Interviewer: What surface does this 72-residue minibinder cover on its target, a retropepsin domain-containing protein from Bacteroidetes bacterium RIFCSPLOWO2_12_FULL_37_12?

The target sequence is: MKPVIPVKIISLNNTTSEVNAVFDTGSYYTIIRTDKLPPDTQIIKNHKTFRTANKQGGLTIFGETILIIQIGKKRVDDKVLVSAELGSEMLIGAKTMQSWDISIINTNGKTKINVAHDMRDPEITEVD

The starting binder is: QSELERLLRRVMYYMSKDRWEKAVRIFRYAPRVFKRADLSPEERYRFAHILYHLQDMFKENYGDVDLSFRFQ

Modelled complex:
């Protein structure tokens, strides 16, 4: 079962939304459902090169943006694809997790998300 | 709102309007604005990462933008 936690999404326009994000190593790209974008989020709708050849899991990709993703007290960022066809509100993909050393930790029946590259607090929190 | 944040908003705005030449002219100031920004280490890392994403978007949609970024 893939972890789902609430996260705050912050656009470069400083608008926000809150979404339930699924952490999914089976998806390379991070994808947000169109209706869950913060208000007035700037979207690049470019079909010139990779969008027509690059369906993500059979989803039509409307565009891309840059979002700050606040996970607890930690903030990460990535390029995020936008799709109206996404079944969940947001998928956080392997690329984002690799860029920020985000790992899924399962101990004693509890699942936690560890964000290692957020420099606000330099200590890496070990779950055990 | 910091000078760097305003620059990023303007770059994204013009990119979203398919105004790539305008966006790149603004984006060329990013190294200077980033260098003088009063940023915490966390902010410096995050904004550097955002700037690399913008550079990749320029490569994908406009052309190679050689800015000699130094985001250290």
């Amino acid at each position: 079962m893939k972890p789902v936690i609430p996260v705050k999404i912050i656009s470069l326009n400083n608008t926000t939304s809150e979404v339930n994000a699924v952490f999914d190593t089976g998806s390379y790209y991070t994808i947000i459902r169109t209706d869950k974008l913060p208000p007035d989020t700037q979207i690049i709708k470019n079909h010139k090169t990779f969008r027509t050849a690059n369906k993500q899991g059979g989803l039509t990709i409307f565009g891309e943006t840059i979002l700050i993703i606040q996970i607890g007290k930690k903030r990460v960022d990535d390029k995020v694809l936008v799709s109206a066809e996404l079944g969940s509100e947001m998928l956080i993909g392997a690329k984002t997790m690799q860029s920020w050393d985000i790992s899924i930790i399962n101990t004693n029946g509890k699942t936690k998300i560890n964000v290692a590259h957020d420099m606000r607090d330099p200590e890496i929190t070990e779950v055990d | 709102q910091s000078e760097l944040e305003r620059l990023l908003r303007r770059v994204m705005y013009y990119m979203s309007k398919d105004r790539w030449e305008k966006a790149v002219r603004i984006f060329r100031y990013a190294p200077r604005v980033f260098k003088r920004a009063d940023l915490s280490p966390e902010e410096r890392y995050r904004f550097a990462h955002i700037l690399y994403h913008l550079q990749d978007m320029f490569k994908e949609n406009y052309g190679d933008v050689d800015l000699s970024f130094r985001f250290q």

Designer: It lies across several strands and neighboring loops. Target Leu12, Ile44, Ile66 and Ile68 offer hydrophobic surface, bordered by charged Glu64, Arg75, Asp77, Asp78 and Lys79, with Trp100 on a nearby helix. The binder's third helix makes most of the contacts. Every structure and binding outcome here is a computer prediction, and none is a measurement. Each candidate carries swaps in the binder and is compared with the working design, the best so far.

Interviewer: What happens with p.Arg9Lys and p.Tyr13Lys in the first helix?

Designer: The modelled interaction gets weaker. Binder Arg9 rests against target Leu12 and Asn13, whereas lysine keeps only Asn13. Position 13 grazes target Gln42 either way. Binder Arg46 also loses contacts farther off. Reduced packing may explain the result, but neither swap can be blamed alone.

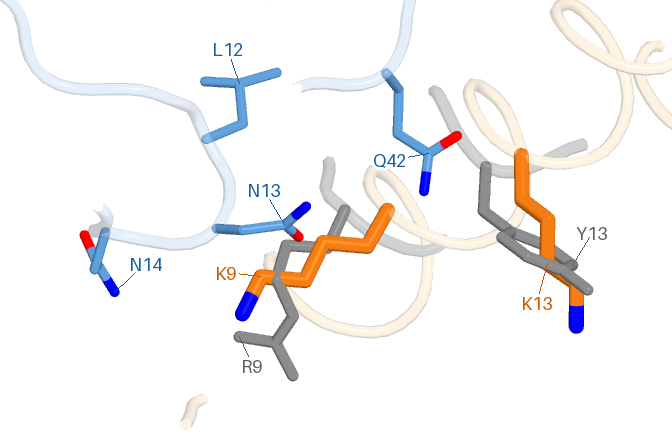
The swaps p.Arg9Lys and p.Tyr13Lys near target Leu12, Asn13 and Gln42, with old side chains gray, new ones orange and target residues blue. Throughout, dashed lines are the polar contacts of just the one model drawn; the description keeps to bonds found in a majority of the models.

Interviewer: And p.Met15Glu, on the same helix?

Designer: It is predicted to bind much more weakly. Binder Met15 leans on target Ile44, and with glutamate the binder cannot be placed reliably. A carboxylate probably pays too much for shedding water beside that hydrocarbon side chain.

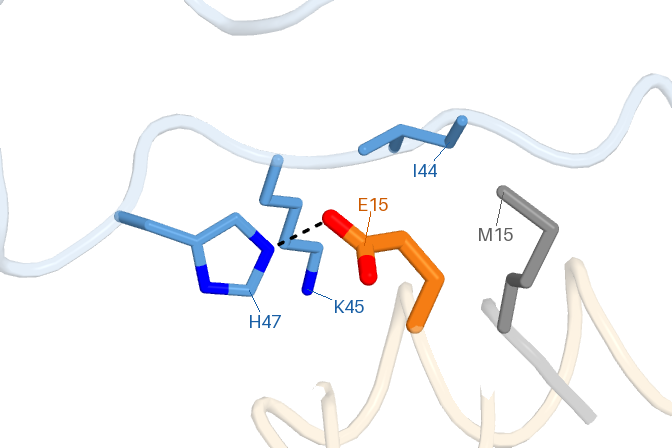
The swap p.Met15Glu with target Ile44, Lys45 and His47.

Interviewer: What about p.His49Tyr in the third helix?

Designer: That is predicted to be strongly deleterious. Binder His49 touches target Asp77 and Trp100 and hydrogen-bonds to Asp77. Tyrosine still touches both, but its hydrogen bond goes to target Ser99. I infer that the bond to the aspartate matters, and the longer side chain overshoots it.

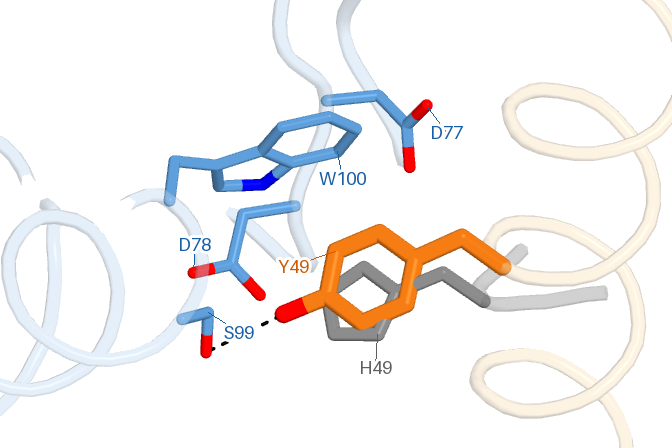
The swap p.His49Tyr with target Asp77, Ser99 and Trp100.

Interviewer: How do p.Met12Gln and p.Ile50Thr fare together?

Designer: The modelled interaction gets far weaker, and no dependable arrangement emerges. Binder Met12 normally contacts target Leu12, Gln42 and Ile44, while binder Ile50 meets target Leu12, Ile66 and Asp77. Both swaps bring polar groups to largely hydrophobic surface, a plausible cause, though their shares are unknown.

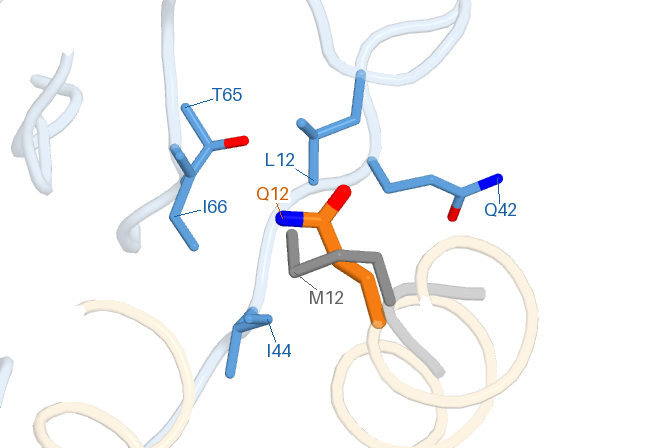
The swap p.Met12Gln with target Leu12, Gln42 and Ile44.

Interviewer: What does p.Met57Val do?

Designer: Predicted binding is much weaker, with the binder's placement uncertain. Binder Met57 spreads across target Ile44, Glu64, Thr65, Ile66 and Lys79. Valine is hydrophobic too, but it is short, branches near the backbone and suits helices less well, so it probably cannot fill that space.

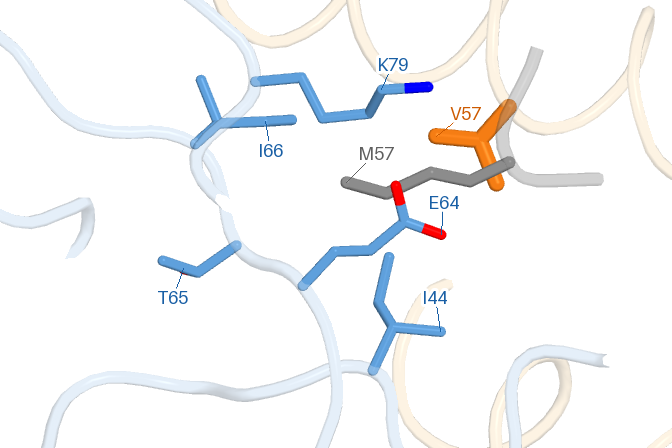
The swap p.Met57Val with target Ile44, Glu64, Ile66 and Lys79.

Interviewer: And p.Glu42Met, early in the third helix?

Designer: It is predicted to be neutral. Binder Glu42 lies against target Met119 and Arg120, while methionine only brushes target His117 and Asp118. Those original contacts seem dispensable in this design.

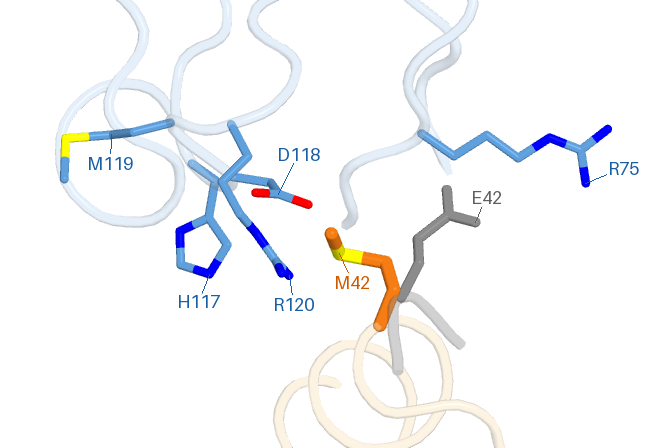
The swap p.Glu42Met with target His117, Asp118, Met119 and Arg120.

Interviewer: What if the charge there is reversed, with p.Glu42Arg?

Designer: The modelled interaction hardly changes. Arginine gives up target Met119 and Arg120 and forms a salt bridge with target Asp118. That brings no net gain, perhaps because water competes for the charges. The starting binder remains the working design.

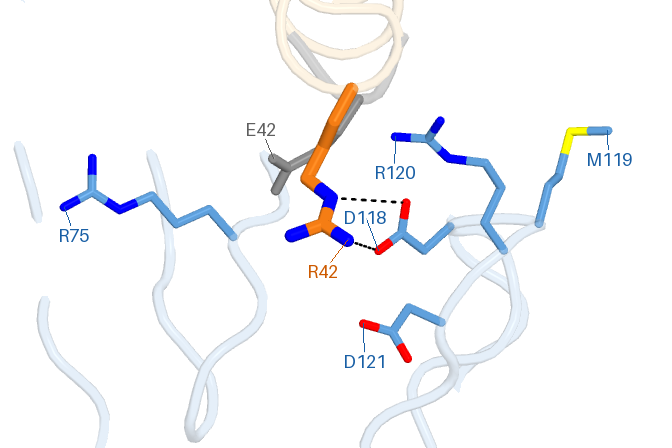
The swap p.Glu42Arg with target Asp118, Met119 and Arg120.

Interviewer: How about p.Met12Trp with p.Tyr13His?

Designer: The pair is predicted to be highly deleterious, leaving no trustworthy model of the complex. Binder Tyr13 only skims target Gln42, whereas binder Met12 nestles against target Leu12, Gln42 and Ile44. Tryptophan may be too bulky there, but the histidine could also contribute.

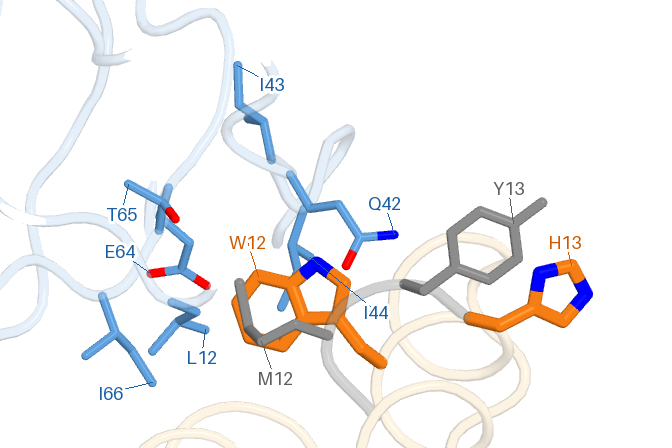
The swaps p.Met12Trp and p.Tyr13His with target Leu12, Gln42 and Ile44.

Interviewer: And p.Met12Thr with p.Ser16Ile?

Designer: This candidate is expected to bind far more weakly, and its position is unresolved. Threonine may fall short of the hydrophobic surface that binder Met12 covers. Binder Ser16 lies just within reach of target Gln42, Ile43 and Ile44, where isoleucine might crowd. Either or both could be responsible.

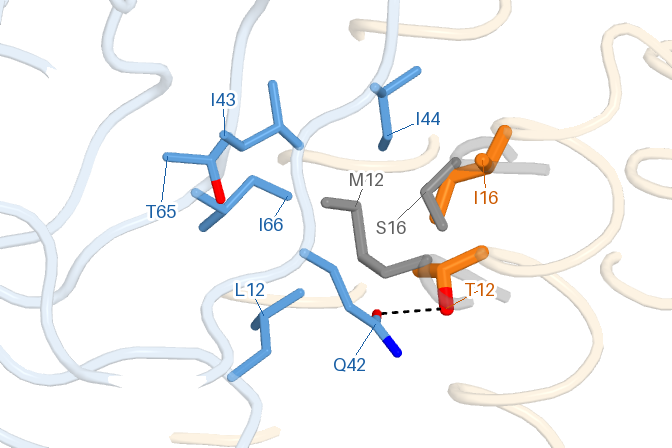
The swaps p.Met12Thr and p.Ser16Ile with target Leu12, Gln42, Ile43 and Ile44.

Interviewer: What comes of p.Glu60Arg, late in the third helix?

Designer: The modelled interaction gets stronger. Binder Glu60 forms a salt bridge with target Lys79 but sits near the like charge of target Glu64. Arginine reverses this, bridging to Glu64 while lying near Lys79. The contacts alone don't explain the preference, though arginine's reach may allow better geometry. This becomes the working design.

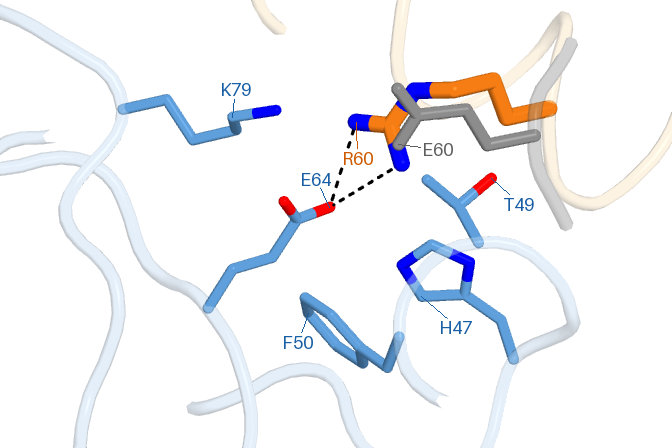
The swap p.Glu60Arg with target Glu64 and Lys79.

Interviewer: What about p.Ser68Pro, in the binder's tail?

Designer: Its predicted effect is neutral. Binder Ser68 has no persistent partner, while proline makes a backbone hydrogen bond with target Val127. Binder Arg70 also gains a backbone bond to target Thr125 and touches Thr125 and Val127. These contacts between chain ends apparently add little, and the swap is not kept.

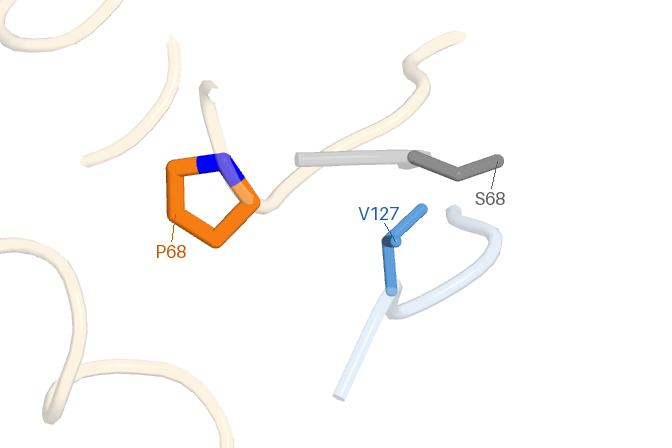
The swap p.Ser68Pro near target Val127, with the old binder laid onto the new pose.

Interviewer: How does the combination of p.Arg9Ala and p.Ser16Ala do?

Designer: It is predicted to bind more tightly. Ala9 retains only a light touch on target Leu12 and Asn13. Binder Ser16, which hydrogen-bonds to target Gln42 in the working design, gives way to an alanine that simply rests against it. Alanine favors helices, and small side chains may let this one settle, but the credit cannot be divided. Both swaps are carried forward.

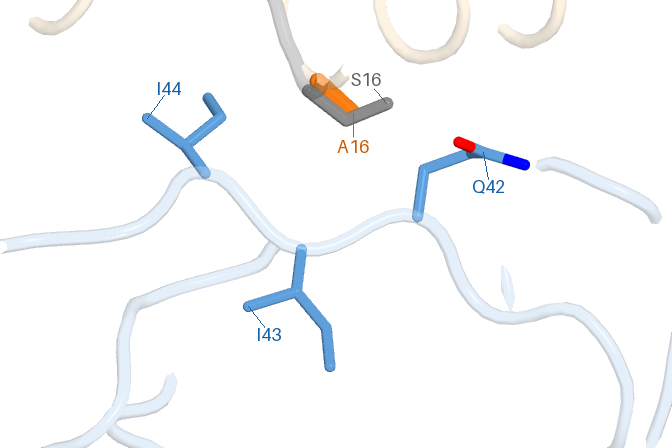
The swap p.Ser16Ala with target Gln42, Ile43 and Ile44.

Interviewer: And p.Arg46Leu, in the third helix?

Designer: That swap is predicted to be beneficial. Binder Arg46 contacts target Ile68, Arg75, Asp77 and Trp100, placing its positive charge near that of Arg75. Leucine keeps those neighbors and adds target Val76. Binder Glu43 now forms a salt bridge with Arg75, and binder His49 gains a hydrogen bond to the backbone of Asp77. Removing repulsion while preserving packing is the likely reason. Leu46 joins the working design.

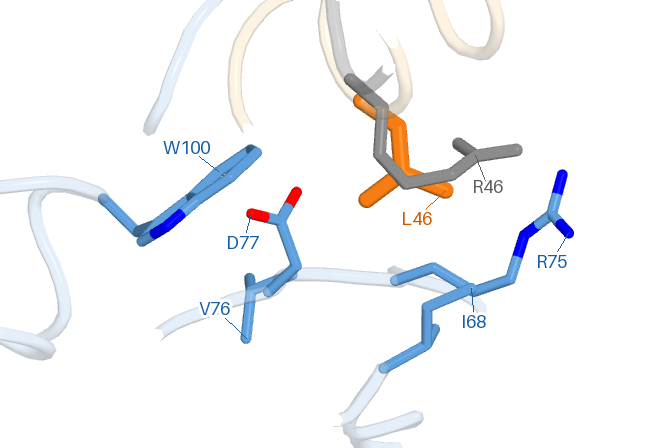
The swap p.Arg46Leu with target Ile68, Arg75, Val76, Asp77 and Trp100.

Interviewer: What does p.Phe69Trp do in the tail?

Designer: Predicted binding stays about level. Binder Phe69 lies against target Ile124, while tryptophan finds no steady partner. Elsewhere, binder Ala9 settles against target Asn13. The tail contact may be minor, or its loss may be offset.

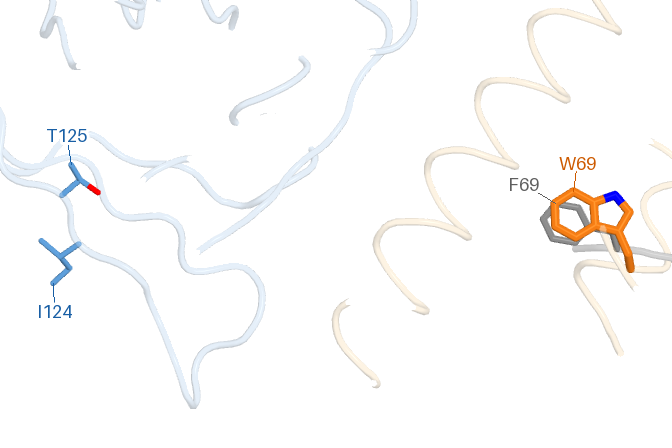
The swap p.Phe69Trp with target Ile124 and Thr125.

Interviewer: What about p.His53Glu, midway along the third helix?

Designer: The modelled interaction holds steady. Binder His53 touches target Ile66 and hydrogen-bonds to target Asp78. Glutamate keeps Ile66 and loses that bond, facing Asp78's like charge but forming a salt bridge with target Lys95. Binder Ile50 also gains a backbone hydrogen bond to target Asp77. Gains and losses may cancel, and His53 stays.

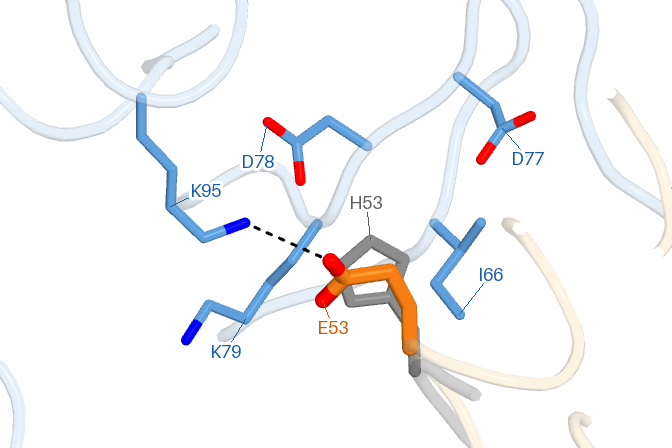
The swap p.His53Glu with target Ile66, Asp78 and Lys95.

Interviewer: And p.Met12Leu?

Designer: It is predicted to be neutral. The new leucine preserves contact with target Leu12, Gln42 and Ile44, dropping only target Thr65, which binder Met12 reaches in the working design. A medium-sized hydrophobic side chain seems sufficient. That fits the losses with glutamine, tryptophan and threonine, although each came with another swap.

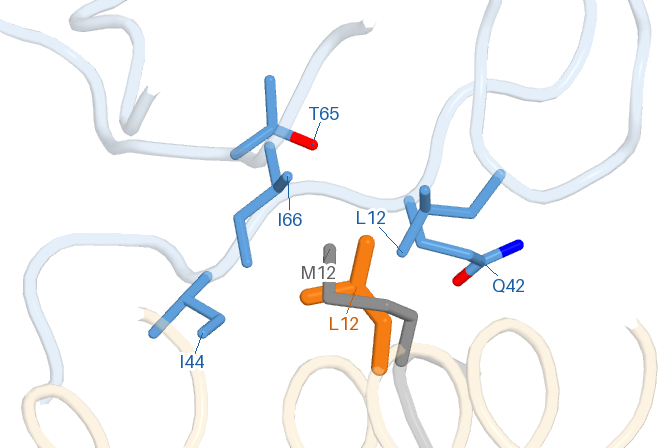
The swap p.Met12Leu with target Leu12, Gln42, Ile44 and Thr65.

Interviewer: What does p.Glu42Arg do in the current working design?

Designer: Here it is predicted to bind much more weakly, with no convincing placement of the binder. Binder Glu42 now sits loosely beside target Lys73, Lys74, Arg75 and Met119, so arginine would face a positive cluster. Repulsion is a reasonable inference. The same swap was neutral earlier, when it could reach target Asp118, so tolerance appears to depend on the rest of the design.

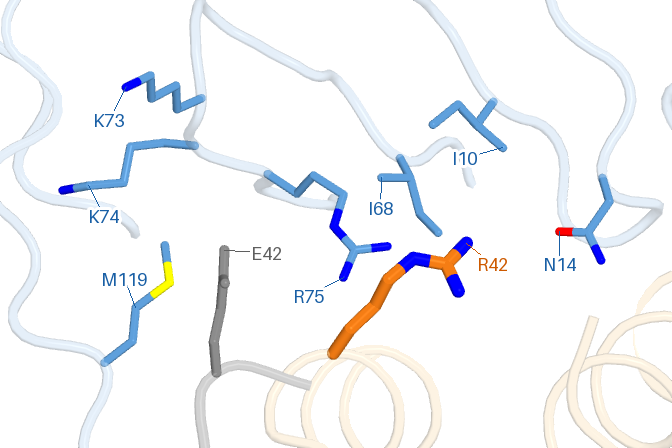
The swap p.Glu42Arg with target Lys73, Lys74, Arg75 and Met119, with the variant laid onto the earlier design's pose.

Interviewer: How does p.His53Asp fare?

Designer: Little changes in predicted binding. Aspartate touches target Ile66 and Lys79, but loses histidine's bond to target Asp78 and lies near the negative charges of Asp77 and Asp78. Binder Leu46, His49 and Ile50 each lose some contact too. The contacts don't explain why this costs so little, though histidine, glutamate and aspartate all retain Ile66.

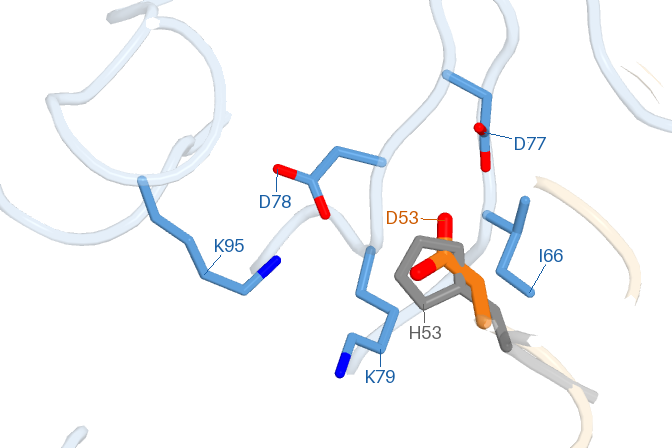
The swap p.His53Asp with target Ile66, Asp77, Asp78 and Lys79.

Interviewer: And p.Ser68His?

Designer: The modelled interaction is essentially unchanged. Binder Ser68 now brushes target Thr125 and Val127, and histidine brushes only Val127. As with proline, this peripheral position seems to matter little.

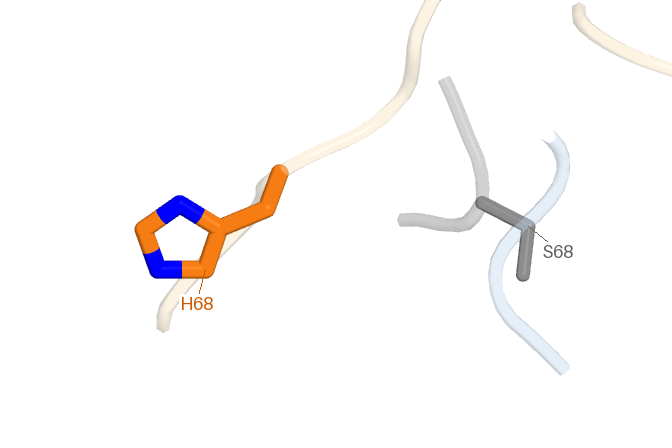
The swap p.Ser68His, with the old binder laid onto the new pose and no target residue close enough to draw.

Interviewer: Which design comes out best overall?

Designer: The one carrying p.Arg9Ala, p.Ser16Ala, p.Arg46Leu and p.Glu60Arg. It is predicted to bind far more tightly than the start, and its interface is modelled with confidence.

Its sequence is: QSELERLLARVMYYMAKDRWEKAVRIFRYAPRVFKRADLSPEERYLFAHILYHLQDMFKRNYGDVDLSFRFQ

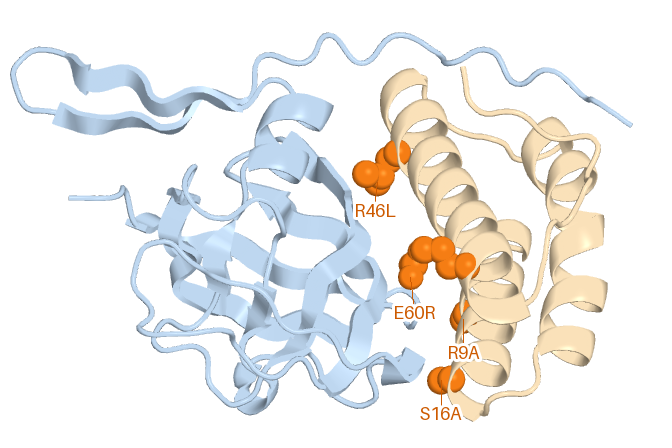
The whole final complex, with the target pale blue, the binder pale orange and side chains that differ from the start as orange spheres.

Interviewer: So what does this target want from a binder?

Designer: The predictions favor hydrophobic cover over target Leu12, Ile44, Ile66 and Ile68. On the binder, that means methionine or leucine at 12, methionine at 15 and 57, and leucine at 46. Binder Trp20, Ile50 and Leu54 complete that cover, though none is tested alone. Around it, the predictions favor binder His49 bonding to target Asp77, binder Glu43 pairing with target Arg75, and binder Arg60 pairing with target Glu64. Alanines at binder positions 9 and 16 are favored as a pair, while 53, 68 and 69 tolerate the swaps tried.

They disfavor a charge at binder position 15, a short branched side chain at 57, tyrosine at 49 and, less certainly, polar or very bulky residues at 12. Above the basic patch around target Arg75, they argue against positive charge at binder position 46, and at 42 once it faces that patch.